A binder at this site on replication factor A protein 3 from Ditylum brightwellii had to satisfy two kinds of chemistry. The target's strands exposed hydrophobic side chains, which favor burial, while its N-terminal tail was rich in glutamines and acids, which need polar partners in exchange for the water they lose. All structures and changes in binding described here were computed, and none was measured.

Target sequence: MSQQQEDGEYPRLNSKMIQTDHSHIGSIISVIGSVVSNDGSVVTLRCADGGNARIAVDPSFDTQAGSVVEIVGLLESDRSVQHFVTREIGSDFDMEVYNSMLVDVHHNPKFAEYF

Starting nanobody sequence: QVQLVESGGGLVQAGGSLRLSCAASGFTGIILAVWWYRQAPGKEREWVAAISLTRGSTWYADSVKGRFTISRDNAKNTVYLQMNSLKPEDTAVYYCNVAEKISSTRPPQYWGQGTQVTVSA

Predicted structure:
Amino acid sequence: MSQQQEDGEYPRLNSKMIQTDHSHIGSIISVIGSVVSNDGSVVTLRCADGGNARIAVDPSFDTQAGSVVEIVGLLESDRSVQHFVTREIGSDFDMEVYNSMLVDVHHNPKFAEYF
Amino acid sequence: QVQLVESGGGLVQAGGSLRLSCAASGFTGIILAVWWYRQAPGKEREWVAAISLTRGSTWYADSVKGRFTISRDNAKNTVYLQMNSLKPEDTAVYYCNVAEKISSTRPPQYWGQGTQVTVSA
């Protein structure tokens, strides 16, 4: 195996970070939240900070409203996230604790490897 | 076996052009996006351009916007970086980076070995 391969570890962003972070536009990011709605092309995700993110999806996206998921996708210039994969998280997930950890990691990227 | 092969680098005078290629083979999943990065000696690797293969969106670093164009040829599973109006500051090793969708896993990423671009004054 001669090709360099990295594990799929991607920056974790909440809704405020998605709206304000210029450094991740055009990059793959990770967003955890609950599915609010799906109009067939856009999923609204309620993120850990209580704000919303727009997830651009294709018709095969089948996650139910109310589910807590991780969306891994590409952050577009218009601040939507182009969906790549969904990972189920579960309803026991503590959004407030998660968001507190995200804010700490965002200010000091060294702590990302412990998160 | 996954392989990414960059090609098209070389020595060129300032104001010249080169076209880099990133040829992908051995992938079992869908290629989601391709990035070009570059690294000059003694500097950190910097992002240059990206293309989403699912929507076709493209992005460019400010330092190359208007001079470089990223594109794809789906028939050959190849992504190109057309570099025009080259400057000595563009001298670097250029790497392609690919994200692959494999079912529900976080997409793994792969790097090529790089191709040298040298722009003389």
């Amino acid at each position: 195996m001669s090709q360099q391969q990295e594990d799929g570890e991607y920056p974790r962003l909440n809704s405020k970070m998605i709206q304000t972070d210029h450094s991740h536009i055009g990059s793959i990011i990770s967003v955890i939240g609950s599915v609010v709605s799906n109009d067939g092309s856009v999923v609204t995700l309620r993120c850990a900070d209580g704000g919303n993110a727009r997830i651009a999806v294709d018709p095969s996206f089948d996650t139910q409203a109310g589910s807590v998921v991780e969306i891994v996708g590409l952050l577009e210039s218009d601040r939507s996230v182009q969906h790549f994969v969904t990972r189920e998280i579960g309803s026991d997930f503590d959004m407030e604790v998660y968001n507190s950890m995200l804010v700490d990691v965002h200010h000091n990227p060294k702590f990302a490897e412990y998160f | 076996q996954v392989q990414l092969v960059e090609s098209g680098g070389g020595l060129v005078q300032a104001g010249g052009s080169l076209r880099l290629s990133c040829a992908a083979s051995g992938f079992t999943g869908i290629i989601l996006a391709v990035w070009w990065y570059r690294q000059a000696p003694g500097k950190e690797r910097e992002w240059v351009a990206a293309i989403s293969l699912t929507r076709g969106s493209t992005w460019y670093a400010d330092s190359v916007k208007g001079r470089f164009t990223i594109s794809r040829d789906n028939a050959k599973n190849t992504v190109y970086l057309q570099m025009n109006s080259l400057k000595p500051e563009d001298t670097a090793v250029y790497y392609c980076n690919v994200a692959e969708k494999i079912s529900s896993t976080r997409p793994p990423q792969y790097w090529g070995q790089g191709t040298q671009v040298t722009v003389s004054a």

Numbering is sequential along each chain and follows no antibody scheme. At the start, the nanobody's CDR1 and CDR2 loops lay mainly against the strands, and CDR3 spanned strands and tail. Each mutant was made from the incumbent, the best nanobody so far.

## Mutant 1: Q109E

Following Q109E, the nanobody was predicted to bind far more weakly. In CDR3, Q109 had packed against target Y10 and shared a backbone hydrogen bond with target E6. The mutant had no reliable pose, so repulsion between the new glutamate and the acidic tail in this arrangement was only a possibility.

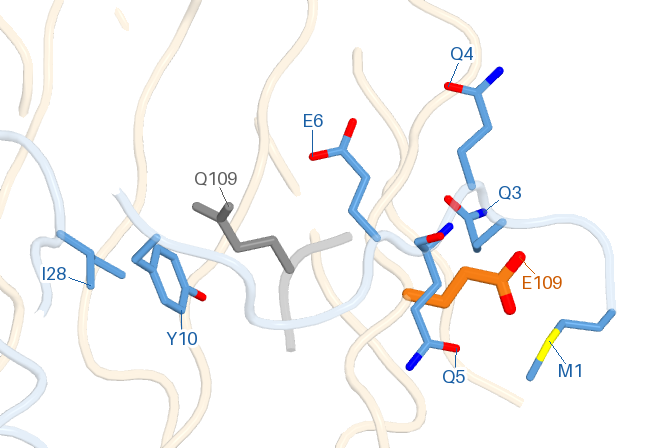
Q109E near target E6 and Y10, with the old side chain gray, the new one orange and target residues blue. Dashes in these pictures mark polar contacts in a single prediction; a bond that most other predictions lack is treated as absent in the text.

## Mutant 2: S52T and R106K

With S52T and R106K, predicted affinity sank far below the incumbent's. S52 in CDR2 had hydrogen-bonded to target Q82, and R106 in CDR3 had formed salt bridges with target E9 and E70. Threonine's extra methyl or lysine's smaller charged group might have upset these bonds, but no dependable complex emerged.

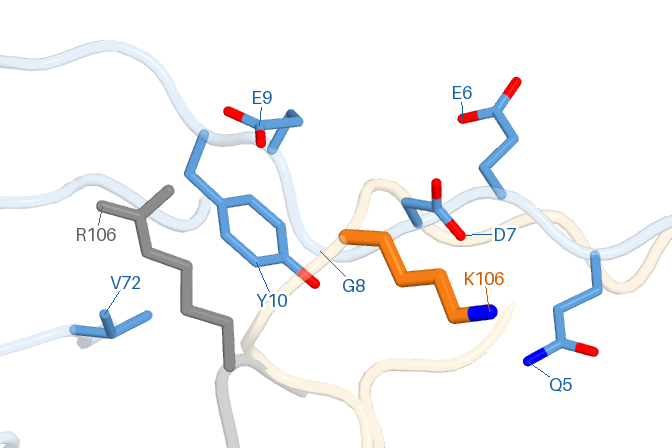
R106K beside target D7, G8 and E9.

## Mutant 3: P108R

The P108R mutant was dropped, its predicted binding being much worse. P108 in CDR3 had only grazed target Q5, E6 and Y10, so lost contacts hardly explained the failure to find a firm pose. Proline restricts the backbone and may have helped shape this version of the loop.

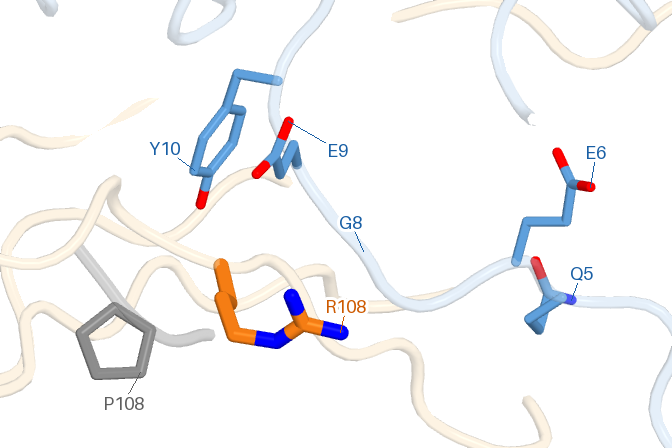
P108R near target Q5, E6 and Y10.

## Mutant 4: W59Y, R106Q and Q109K

Computed binding with W59Y, R106Q and Q109K trailed the incumbent's by a wide margin. W59 in CDR2 had covered target G26, L74 and E76 and hydrogen-bonded to S77. The mutant shrank this ring, removed the salt-bridging charge at binder position 106 and put lysine beside target Y10. Its placement was uncertain, and the effects could not be separated.

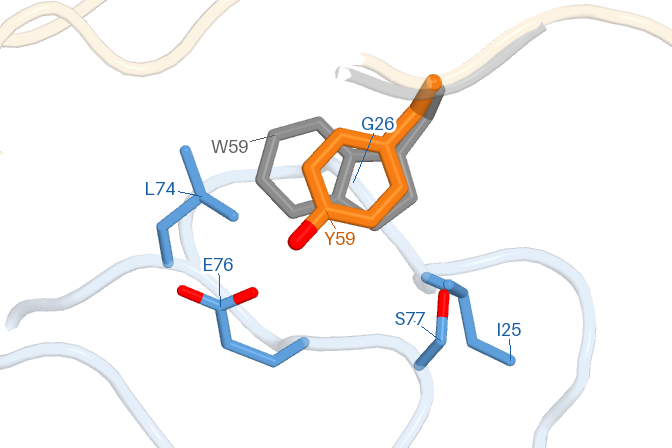
W59Y among target G26, L74, E76 and S77.

## Mutant 5: K101R and R106Y

Once K101R and R106Y were introduced, the modelled interaction weakened sharply, leaving no trustworthy pose. K101 in CDR3 had hydrogen-bonded to the backbone of target F84 and rested on V85. Arginine may have fitted poorly there, and tyrosine could not reproduce the salt bridges of binder R106.

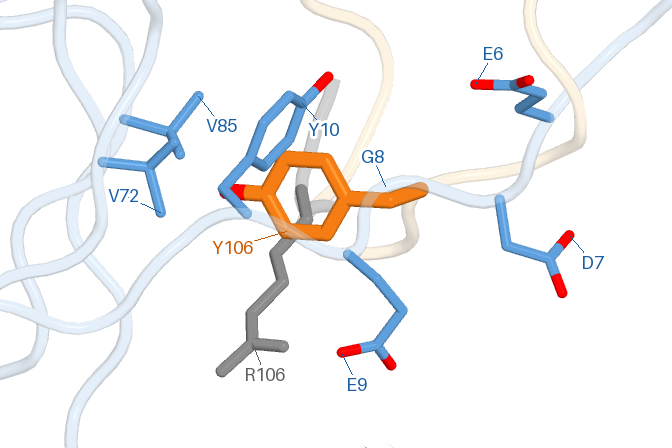
R106Y near target E9, Y10 and V85.

## Mutant 6: S103T and S104G

For S103T with S104G, the prediction was greatly reduced binding. Both CDR3 serines had merely skirted the target strand from V85 to R87, so their contacts did not explain the result. Added branching or glycine's flexibility might have altered the loop.

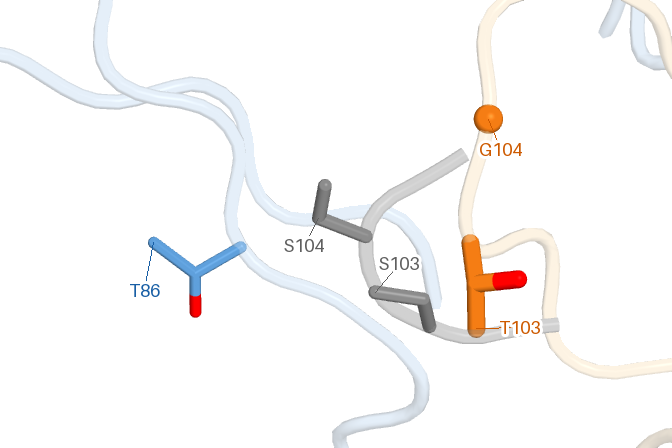
S103T and S104G beside target T86.

## Mutant 7: Y110Q

Following Y110Q, the nanobody was expected to bind much more weakly. Y110 in CDR3 had lain against target Q5. The mutant could not be placed reliably, suggesting that the aromatic ring supported either the tail contact or the loop itself.

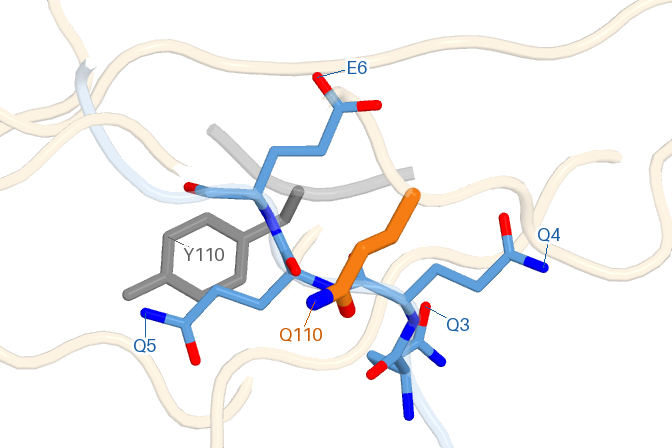
Y110Q alongside target Q3 through E6.

## Mutant 8: T54I

The predicted affinity of T54I rose above that of the starting design, making it the new incumbent. In CDR2, threonine's hydrogen bond to target Q82 gave way to packing against the same residue, while framework Q113 gained a hydrogen bond to the backbone of target M1. Glutamine has methylene groups as well as an amide, which may explain why a nonpolar neighbor suited it.

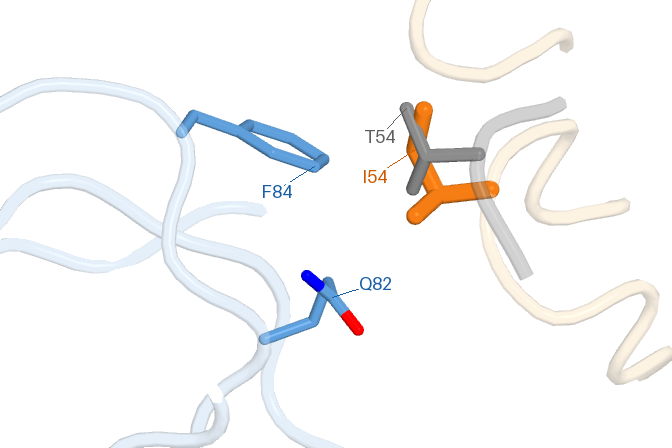
T54I beside target Q82 and F84.

## Mutant 9: P108R and Q109E

The mutant combining P108R and Q109E was discarded for far poorer predicted binding. Binder P108 had packed against target Q5, and Q109 had engaged target E6 and Y10. Although the new charges summed to zero, no credible pose resulted, suggesting that net charge was not the whole difficulty.

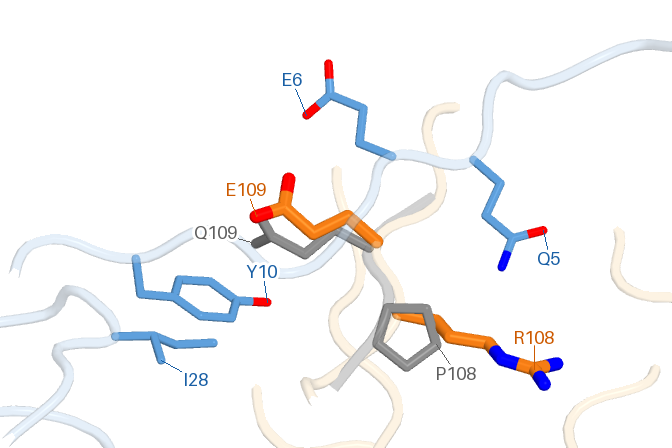
P108R and Q109E near target Q5, E6 and Y10.

## Mutant 10: A99V, P107L and Q109E

Modelled binding with A99V, P107L and Q109E fell far short of the incumbent's. In CDR3, A99 had scarcely reached target I28, whereas P107 had contacted target V72 and V85 and hydrogen-bonded through its backbone to Y10. Crowding or a changed loop shape was conceivable, but no reliable structure showed either.

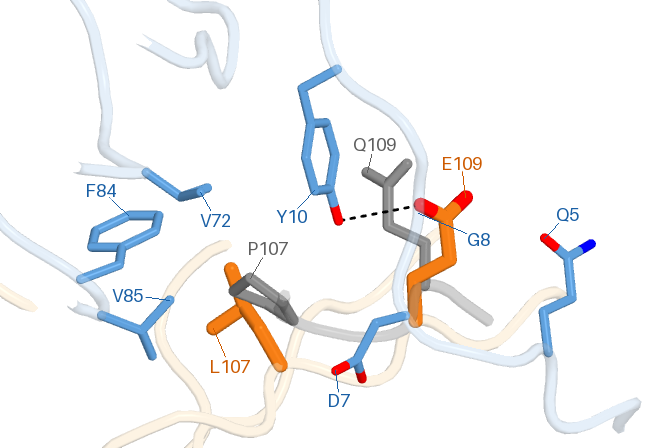
P107L and Q109E with target Y10, V72 and V85.

## Mutant 11: Q109E

Once Q109E was introduced alone into the T54I background, the predicted interaction weakened severely. Binder Q109 had still been contacting target E6 and Y10, and its replacement again left the pose unresolved. The gain in CDR2 evidently could not compensate.

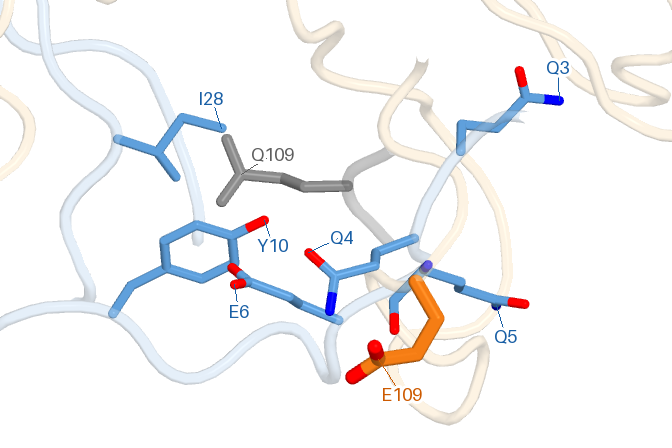
Q109E near target E6, Y10 and I28.

## Mutant 12: P107L, P108R and Q109E

For P107L, P108R and Q109E together, the prediction was enhanced binding, and all three passed into the incumbent. Binder L107 lost proline's backbone bond but nestled among target Y10, I28, F84 and V85. Binder R108 kept the contact with target Q5 and added a salt bridge to D7, while binder E109 traded the backbone bond with target E6 for a hydrogen bond to Y10. The backbones of binder S104 and T105 gained bonds to target T86 and R87.

Only P107L distinguished this design from mutant 9, so leucine was decisive in that background, plausibly by filling a hydrophobic patch. Yet it had not sufficed in mutant 10, which carried A99V and retained P108. The effect of a loop mutation thus depended on the rest of the loop.

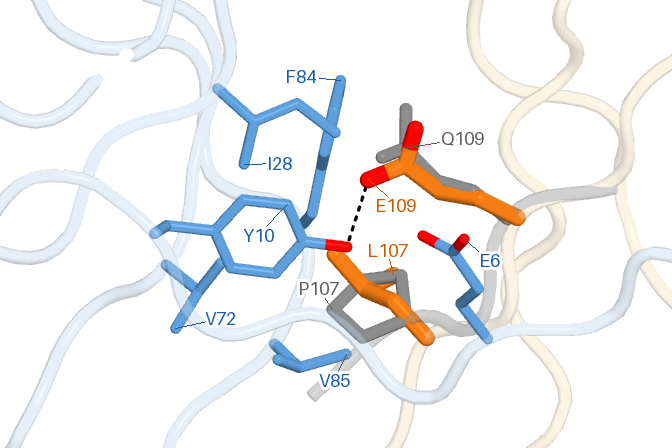
P107L and Q109E among target Y10, I28, F84 and V85.

## Mutant 13: I54T, R108K and Y110F

Following I54T, R108K and Y110F, the nanobody was predicted to bind more weakly. Its T54 recovered the hydrogen bond to target Q82, but K108 lay against target E6 without the D7 salt bridge, and F110 left target Q5 and only brushed Q3 and Q4. Any of the three mutations could have contributed.

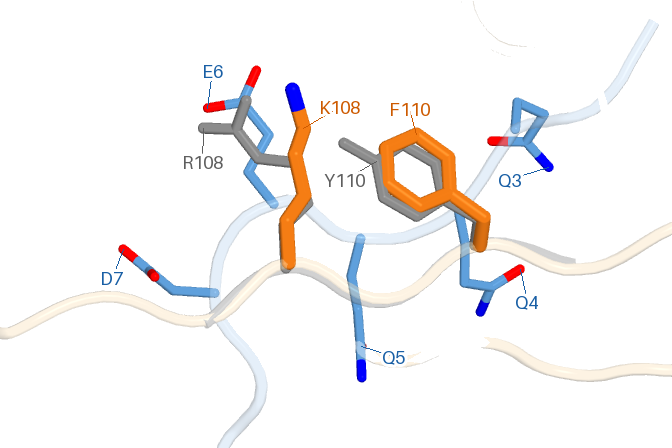
R108K and Y110F along target Q3 through D7.

## Mutant 14: I31P and E109Q

With I31P and E109Q, computed affinity climbed above the incumbent's, and both mutations were carried forward. Binder Q109 kept the hydrogen bond to target Y10 and paired its backbone with that of Q5, while binder R106 and R108 gained salt bridges to target E6. Removing an acid beside an acidic tail was a plausible cause. Position 31 in CDR1 made no lasting contact before or after, but an indirect benefit from proline could not be excluded.

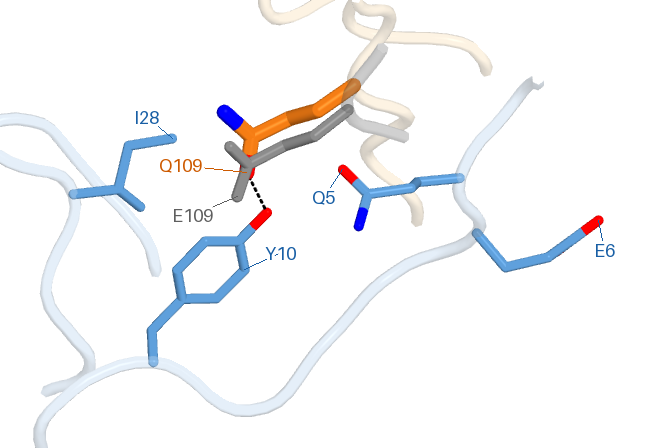
E109Q near target Q5, E6 and Y10.

## Mutant 15: R108I

The R108I mutant brought no clear gain or loss in predicted binding, so arginine stayed. Isoleucine preserved packing against target Q4 but gave up the contacts with E6, including the salt bridge. That ion pair apparently added little, as often happens when charges are already well solvated by water.

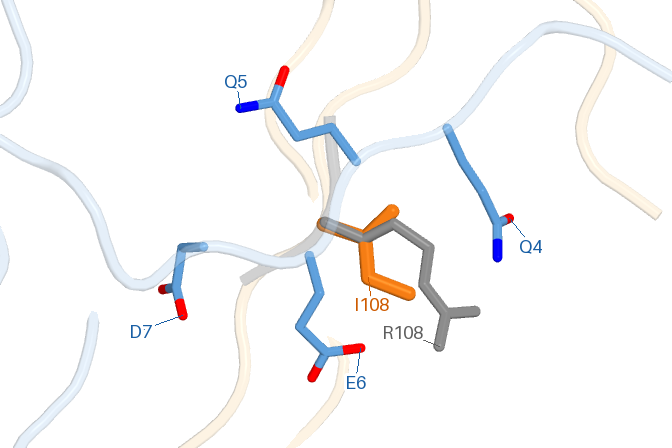
R108I beside target Q4 and E6.

## Mutant 16: S57H, S104F and L107R

Predicted binding with S57H, S104F and L107R lagged far behind the incumbent's, with no settled pose. S57 in CDR2 had hydrogen-bonded to target E76, and binder S104 had paired backbones with target T86. Rings may have crowded these sites, and arginine would have brought a charge into the hydrophobic patch occupied by binder L107.

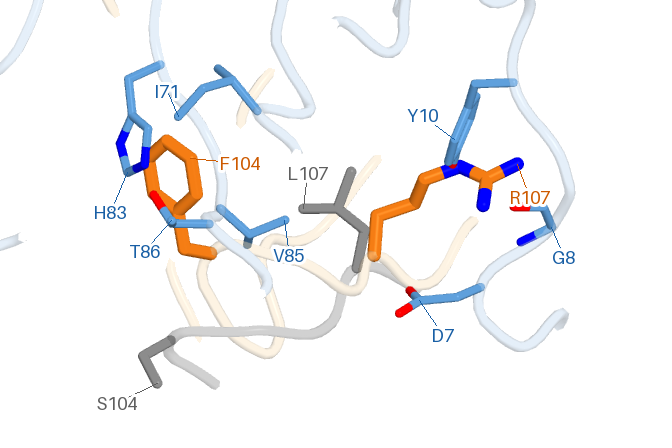
L107R and S104F near target Y10, V85 and T86.

## Mutant 17: I54T

Once I54T was introduced by itself, the computed interaction weakened. Threonine hardly reached target Q82, and neighboring binder R55 shifted onto Q82, losing its packing with target E76, salt bridge to D78 and hydrogen bond to S80. As in mutant 8, isoleucine was preferred, perhaps here also because it helped position that arginine.

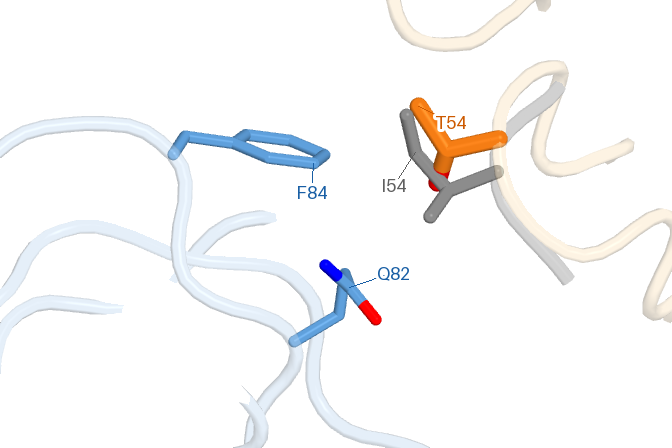
I54T next to target Q82 and F84.

## Mutant 18: L32I, T105I and R108K

For L32I, T105I and R108K, the prediction was reduced binding. I32 in CDR1 still met target F84, and binder I105 added packing to its backbone bond with target R87. Binder K108 lost the contact with target Q4 and the E6 salt bridge. Since R108I had shed that bridge harmlessly, the contacts gave no clear explanation.

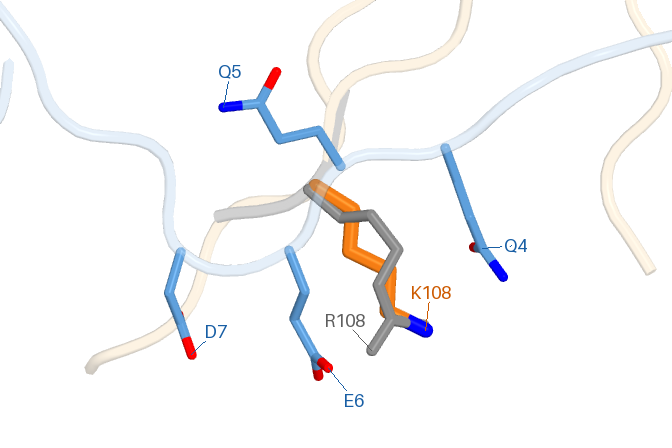
R108K alongside target Q4 through D7.

## Mutant 19: R55V, T105W and L107W

Following R55V, T105W and L107W, the nanobody was expected to bind far more weakly and had no convincing pose. Valine could not supply the salt bridges from binder R55 to target E76 and D78, or its hydrogen bonds to S80 and Q82. The tryptophans may also have been too bulky beside target R87 and Y10.

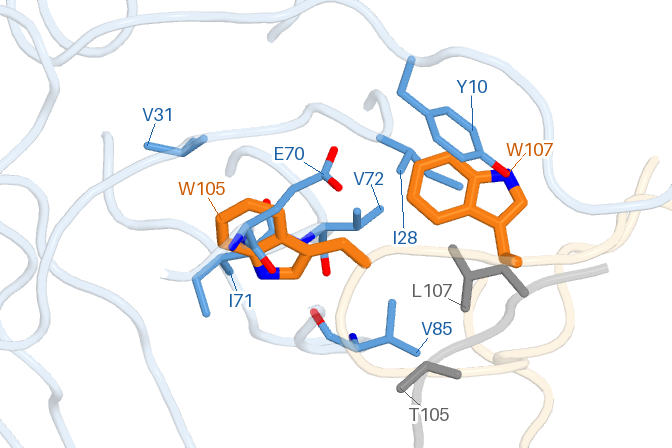
L107W and T105W near target Y10, I28, V72 and V85.

## The final design and the target's preferences

Mutant 14 was the best design overall, with predicted binding far better than at the start. It carried I31P, T54I, P107L and P108R.

Final sequence: QVQLVESGGGLVQAGGSLRLSCAASGFTGIPLAVWWYRQAPGKEREWVAAISLIRGSTWYADSVKGRFTISRDNAKNTVYLQMNSLKPEDTAVYYCNVAEKISSTRLRQYWGQGTQVTVSA

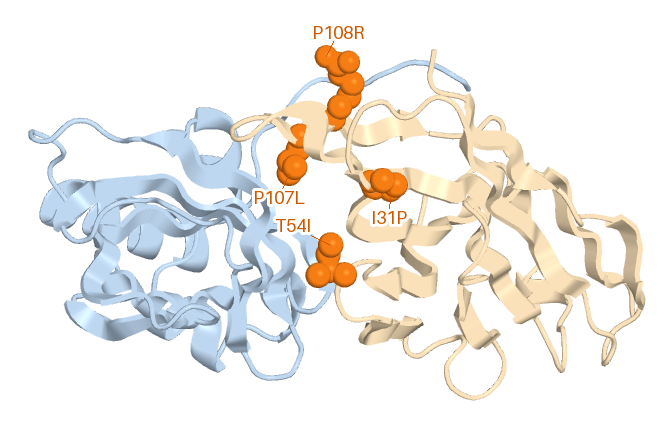
The final complex, with the target pale blue, the binder pale orange and side chains that differ from the start as orange spheres.

On the strands, the predictions favored medium-sized aliphatic side chains: binder L107 among target Y10, I28, F84 and V85, and binder I54 against target Q82. Binder L32, W35, W59 and K101 supplied further packing, while R55 and S57 offered charge and hydrogen bonding around target E76, although none of these six was tested alone. Binder S104 and T105 held target T86 and R87 through backbone bonds.

Along the acidic tail, the predictions favored neutral glutamine at binder position 109 and tyrosine at 110, with R106 facing target E6. Position 108 accepted arginine or isoleucine once L107 was present. The predictions argued against threonine at 54, glutamine at 110, arginine at 108 beside P107 and, in most backgrounds, glutamate at 109. Charge or large rings at 107, and large rings at 104 or 105, were also disfavored, though only in combination with other mutations.